# Reading a nanobody interface on a HicB antitoxin

How can a nanobody grip a surface that mixes acidic side chains, greasy patches and exposed backbone? Each calls for different chemistry, and a side chain that suits one may be costly beside another. That is the problem posed by this site on a HicB family antitoxin from Chloroflexota. Nothing here is measured in the laboratory: all structures and effects on binding are computed predictions.

Target sequence: MADVAINAPLVEEGPPVPPEIAAQVEAYLRKPYHKVISGDADEGFLVQVVELPGCMTAAETEAEAIAQLPEAMTLWLEVMLLDGNPIPEADRDPAYSGRLHVRMPKSLHERLVKQADREGTSLNQWVVSLLSLGAGGAD

Starting nanobody: QVQLQESGGGLVQAGGSLRLSCAASGSLSDFILLGWYRQAPGKQRELVAVIFRGEIDYADSVKGRFTISRDNAKNTVYLQMDSLRPEDTAVYYCNAVLRRGPGNNYWGQGTQVTVSS

Residues are numbered sequentially along each chain, not by an antibody scheme. At the outset, the binder's CDR1 and CDR2 lie against target strands carrying Leu46 and Met56 and a loop carrying Asp40 and Glu43. CDR3 follows the target from Gly54 to Glu60, and framework residues add further packing.

Each step makes substitutions in the binder and compares the variant with the reference, the best design so far.

## 1. How does Arg53 to Glu fare in CDR2?

Result: The substitution is predicted to be harmless, ranking about the same, and the reference stays. Arg53 forms salt bridges with target Asp40 and Glu43. Glu53 still packs against Glu43 but puts negative charge near Asp40. Since even charge reversal is tolerated, those salt bridges probably contribute little, perhaps because water screens them.

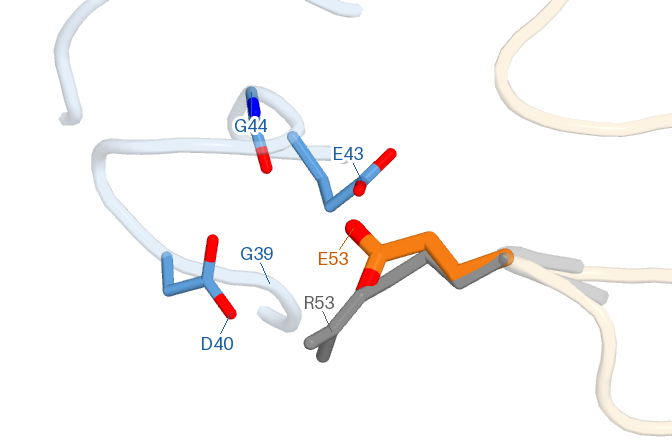
Arg53 to Glu near target Asp40 and Glu43, with the old side chain gray, the new one orange and target residues blue. These views use one predicted model apiece and draw its polar contacts as dashes; the text follows the consensus of the predictions, so the two can differ.

## 2. What follows from Val97 to Ile and Asn104 to Ala in CDR3?

Result: The pair ranks far worse and is dropped. In the reference, Val97 rests on target Leu46 and Met56, while Asn104 hydrogen-bonds to Thr57 and the backbone of Ala58. The variant has no reliable binding arrangement. Isoleucine adds bulk and alanine lacks the amide, so either could be responsible.

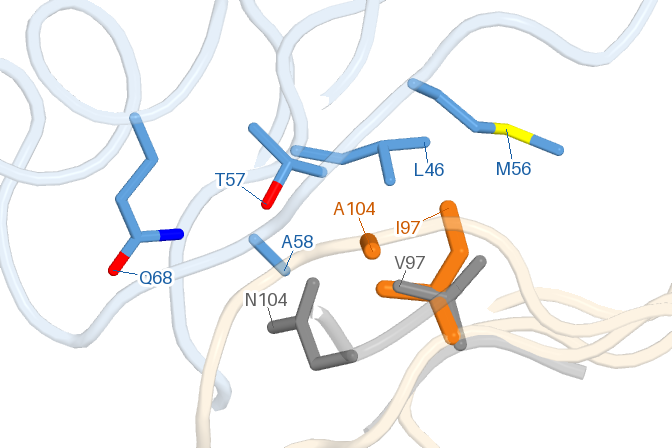
Val97 to Ile and Asn104 to Ala, overlaid on the reference pose near target Leu46, Met56, Thr57 and Ala58.

## 3. What about Arg53 to Tyr in CDR2 with Asn95 to Phe in CDR3?

Result: This combination is predicted to destabilize the complex severely, and no trustworthy pose emerges. Tyrosine removes the charge facing target Asp40 and Glu43, a loss tolerated in step 1. Asn95 only grazes target Met56, and a phenyl ring may not fit there, though neither ring is tested alone. The reference stands.

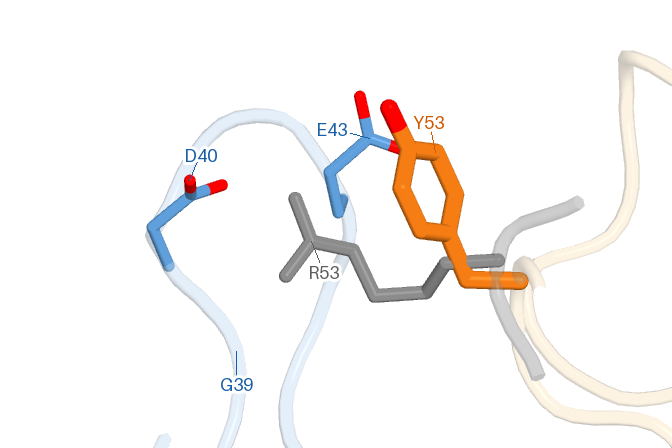
Arg53 to Tyr beside target Gly39, Asp40 and Glu43.

## 4. What does Asn104 to Arg do?

Result: It is predicted to weaken binding and is not kept. Arg104 packs against target Gln68, giving up the hydrogen bonds to Thr57 and Ala58. The pose shifts: binder Leu33 and Tyr37 gain contacts, but Arg99 loses its backbone pairing with target Ala59. The short amide seems to hold CDR3 along the strand in a way that long arginine cannot.

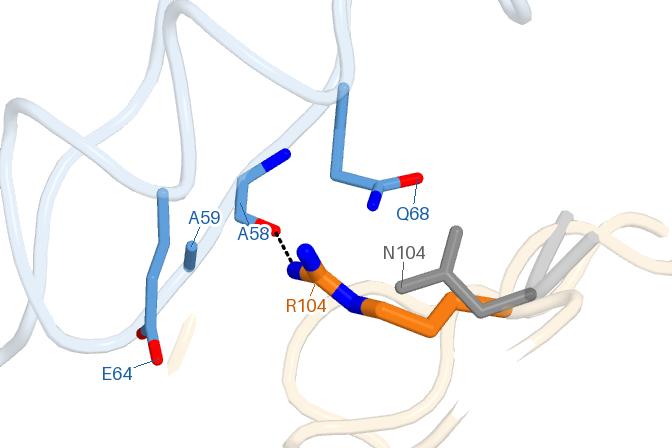
Asn104 to Arg near target Ala58, Ala59 and Gln68, with the old binder overlaid on the new pose.

## 5. How does Tyr106 to Leu in CDR3 compare?

Result: The variant ranks better and becomes the reference. Neither side chain touches the target consistently, so the contacts offer no explanation. An effect on the loop's own shape is possible.

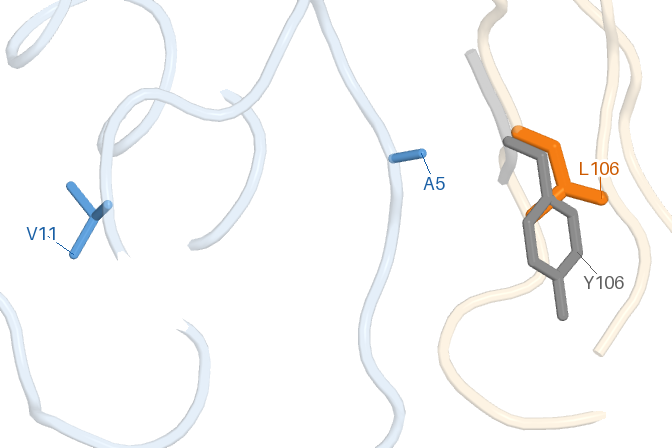
Tyr106 to Leu, with target Ala5 and Val11.

## 6. What comes of Leu33 to Met, Arg100 to Gly and Leu106 to Val?

Result: Together they are predicted to be very harmful and are discarded. Leu33, in CDR1, packs against target Met56; Arg100, in CDR3, forms a salt bridge with target Glu60; Leu106 has no lasting contact. Glycine removes a charge and may loosen the loop, but without a dependable pose the causes cannot be separated.

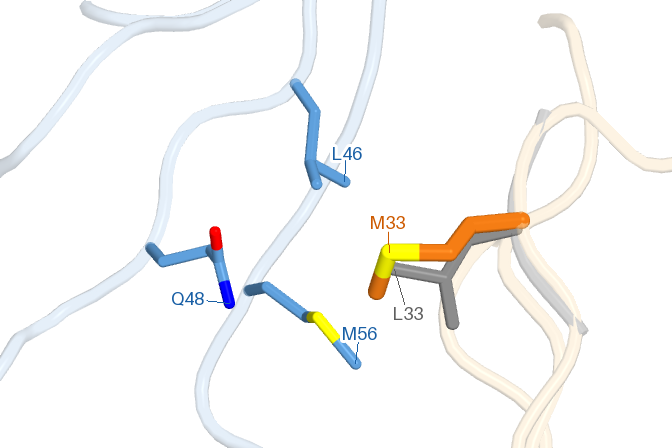
Leu33 to Met, overlaid on the reference pose near target Leu46, Gln48 and Met56.

## 7. What about Ile32 to Met, Asn104 to Ser and Leu106 to Tyr?

Result: Binding is predicted to diminish sharply, and the reference is unchanged. Ile32, in CDR1, lies against target Gly44, Phe45 and Leu46, and flexible methionine may fit less snugly. Serine may be too short to bond as Asn104 does, while Tyr106 undoes step 5. No convincing pose is available to check these ideas.

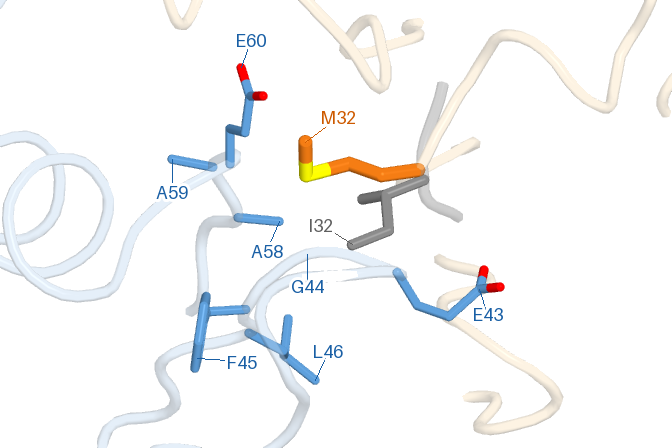
Ile32 to Met near target Gly44, Phe45, Leu46 and Ala58.

## 8. How do Arg99 to Tyr and Gly101 to His fare in CDR3?

Result: They rank far worse and are set aside, with the binder's placement uncertain. Arg99 hydrogen-bonds to the backbone of target Glu43 and pairs backbone to backbone with Ala59. Gly101 just brushes target Gln68. Rings at these positions could crowd the interface or restrict the loop's turn.

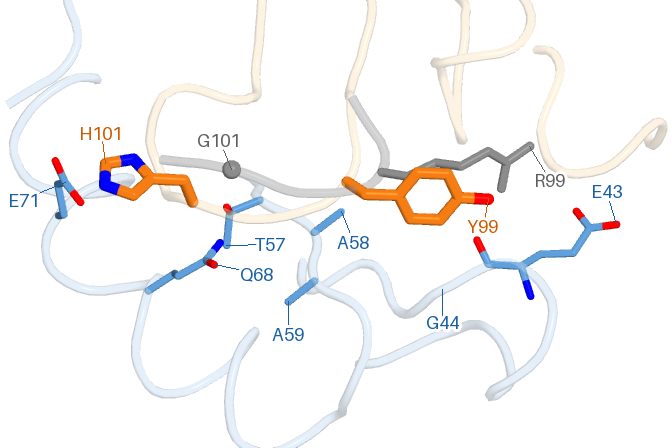
Arg99 to Tyr and Gly101 to His, overlaid on the reference pose near target Glu43, Ala59 and Gln68.

## 9. What follows from Pro102 to Arg and Gly103 to Phe in CDR3?

Result: The pair is predicted to strengthen binding and is carried forward. Pro102 scarcely reaches target Glu71, and Gly103 makes no stable contact. Arg102 now forms salt bridges with target Glu12 and Glu71, while Phe103 packs against those residues and Leu75. The backbone of binder Gly101 also gains a hydrogen bond to target Gln68. The loop tip appears to engage unused surface, though credit belongs to the pair.

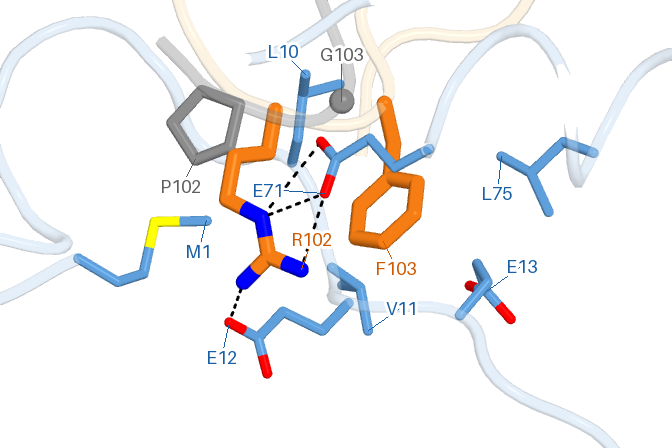
Pro102 to Arg and Gly103 to Phe near target Glu12, Glu71 and Leu75.

## 10. What do Leu33 to Ile, Phe52 to Tyr and Arg53 to Lys do?

Result: These substitutions are predicted to boost binding, giving a new reference. Ile33 adds target Leu46 to the existing Met56 contact. In CDR2, Tyr52 preserves the ring's packing on target Ser38 and Leu46 and adds a hydrogen bond to Ser38. Lys53 keeps the salt bridge to Asp40 but not Glu43.

Elsewhere, binder Gln39 and Gln44 gain packing while Tyr37 and Val97 lose some. A closer overall fit is plausible, but no substitution is isolated.

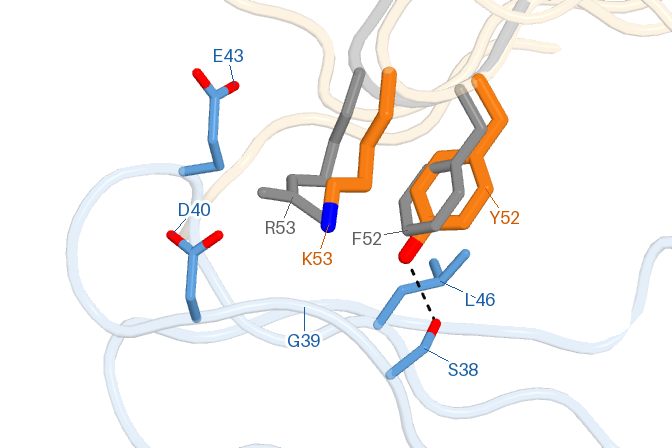
Phe52 to Tyr and Arg53 to Lys near target Ser38, Asp40, Glu43 and Leu46.

## 11. How do Ile33 to Thr, Arg99 to Leu and Asn105 to Ala compare?

Result: The variant ranks far worse and is abandoned. Thr33 touches target Leu46 but loses Met56. Leu99 keeps the backbone pairing with Ala59 and packs nearby, yet forfeits the salt bridge and hydrogen bond to Glu43. In CDR3, Ala105 loses asparagine's hydrogen bonds to the backbone of target Gly54 and Met56. The new greasy contacts apparently cannot offset these losses.

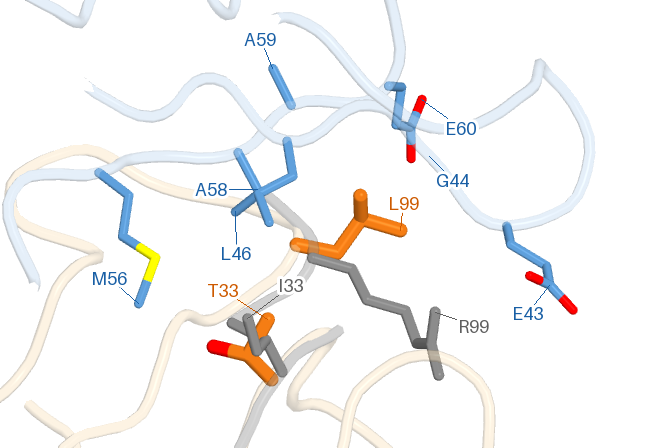
Arg99 to Leu and Ile33 to Thr near target Glu43, Leu46, Met56 and Ala59.

## 12. What about Ile33 to Thr with Arg99 to Lys and Gly101 to Asp?

Result: This set is predicted to destabilize the complex and is not adopted. Thr33 again loses target Met56. Lys99 retains the Glu43 salt bridge, but not the hydrogen bonds to the Glu43 and Ala59 backbones. Asp101 loses glycine's backbone bond to target Gln68. Charge alone may not replace Arg99, although the other substitutions could also explain the decline.

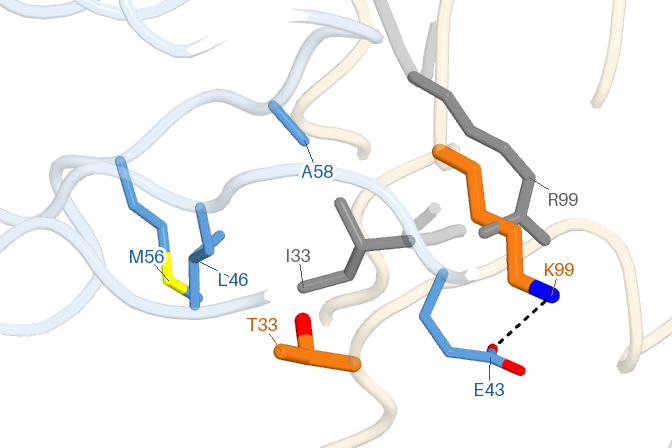
Arg99 to Lys and Ile33 to Thr near target Glu43, Leu46, Met56 and Ala58.

## 13. What comes of Tyr52 to Phe and Arg99 to Gln?

Result: The pair is predicted to weaken binding greatly, so the reference holds. Phenylalanine lacks the hydroxyl that bonds to target Ser38, and neutral glutamine cannot form a salt bridge with Glu43. The variant has no credible pose. Earlier references dock with Phe52, which casts suspicion on Gln99 without proving it responsible.

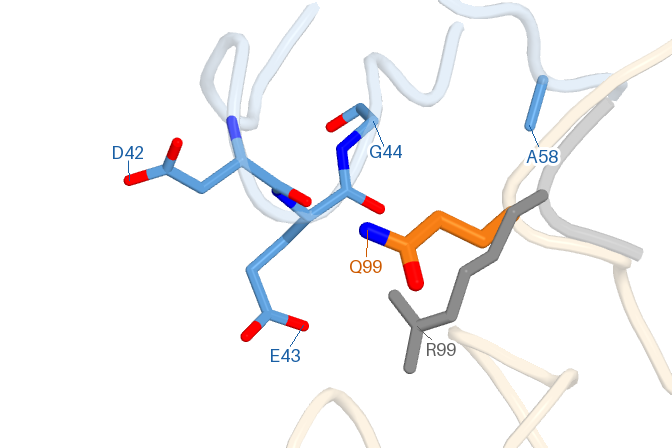
Arg99 to Gln, overlaid on the reference pose near target Asp42, Glu43 and Gly44.

## 14. How do Arg100 to Glu, Arg102 to Lys and Phe103 to Ala fare?

Result: The combination is predicted to be harmful and is left behind. Glu100 puts like charge beside target Glu60, replacing a salt bridge. Lys102 only skims Glu71, losing arginine's salt bridge there. Ala103 gives up the ring's packing on target Glu12, Glu13, Glu71 and Leu75. Each loss could contribute.

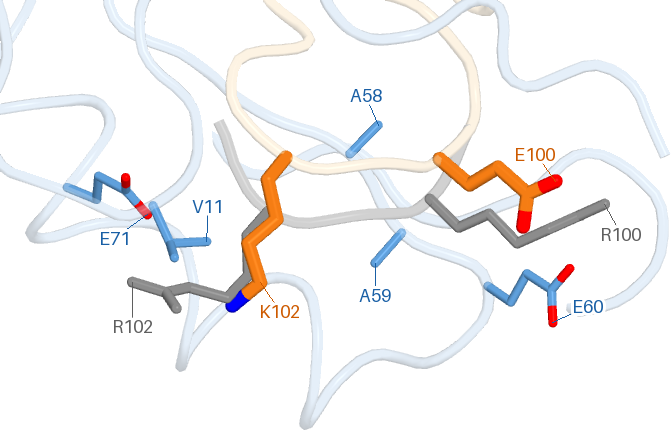
Arg100 to Glu and Arg102 to Lys near target Glu60 and Glu71.

## 15. What does Asn104 to His do?

Result: On its own, it is predicted to diminish binding drastically, leaving no well-defined pose, and it is not kept. Histidine can form hydrogen bonds, but its bulkier ring probably cannot meet target Thr57 and the Ala58 backbone as the amide does. As in step 4, geometry seems to matter beyond polarity.

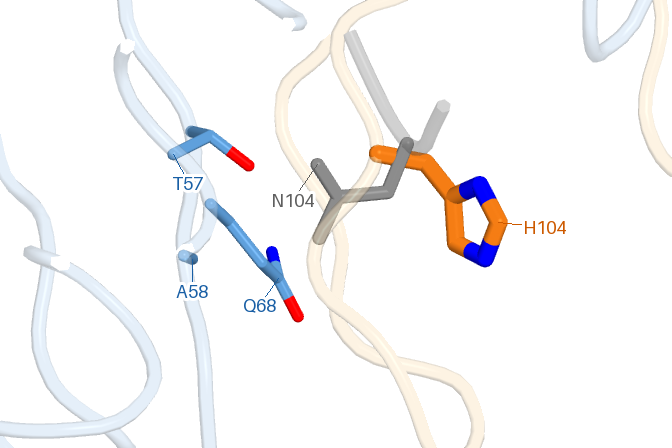
Asn104 to His, overlaid on the reference pose near target Thr57, Ala58 and Gln68.

## What does this target want from a binder?

The best design is the reference from step 10, which also carries the substitutions of steps 5 and 9. It ranks far better than the start, with a confidently predicted interface.

Final nanobody: QVQLQESGGGLVQAGGSLRLSCAASGSLSDFIILGWYRQAPGKQRELVAVIYKGEIDYADSVKGRFTISRDNAKNTVYLQMDSLRPEDTAVYYCNAVLRRGRFNNLWGQGTQVTVSS

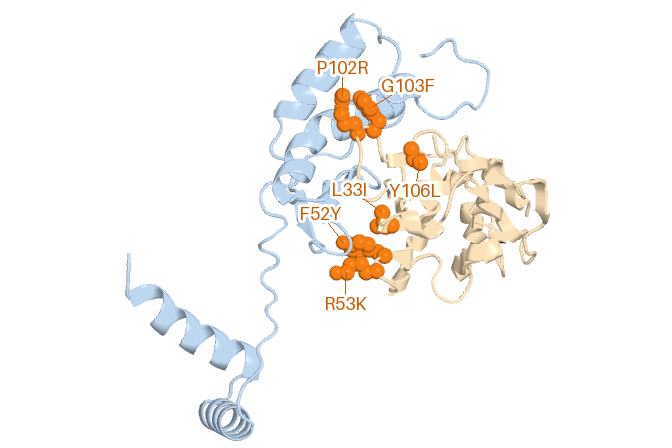
The final complex, with the target pale blue, the binder pale orange and side chains that differ from the start as orange spheres.

The predictions favor a CDR3 that hydrogen-bonds along the target's backbone. Asn104 has the clearest support, since replacing it alone with arginine or histidine ranks worse. Binder Arg99 and Asn105 extend this network, and Gly101 reaches target Gln68, though these are changed only in combinations.

Around that network, the favored design places branched hydrophobic side chains, Ile32, Ile33 and Val97, on the target's Leu46 and Met56 patch. Tyr52 offers packing and a hydroxyl to target Ser38, and Phe103 covers Leu75. Arg99, Arg100 and Arg102 meet target Glu43, Glu60 and Glu71, respectively, whereas charge at binder position 53 seems optional. Leucine is preferred to tyrosine at 106 for reasons the contacts leave open.

The predictions argue against replacing Asn104, against combinations that strip CDR3 of its arginines or hydrogen bonds, and, more tentatively, against rings at binder positions 95, 99 and 101.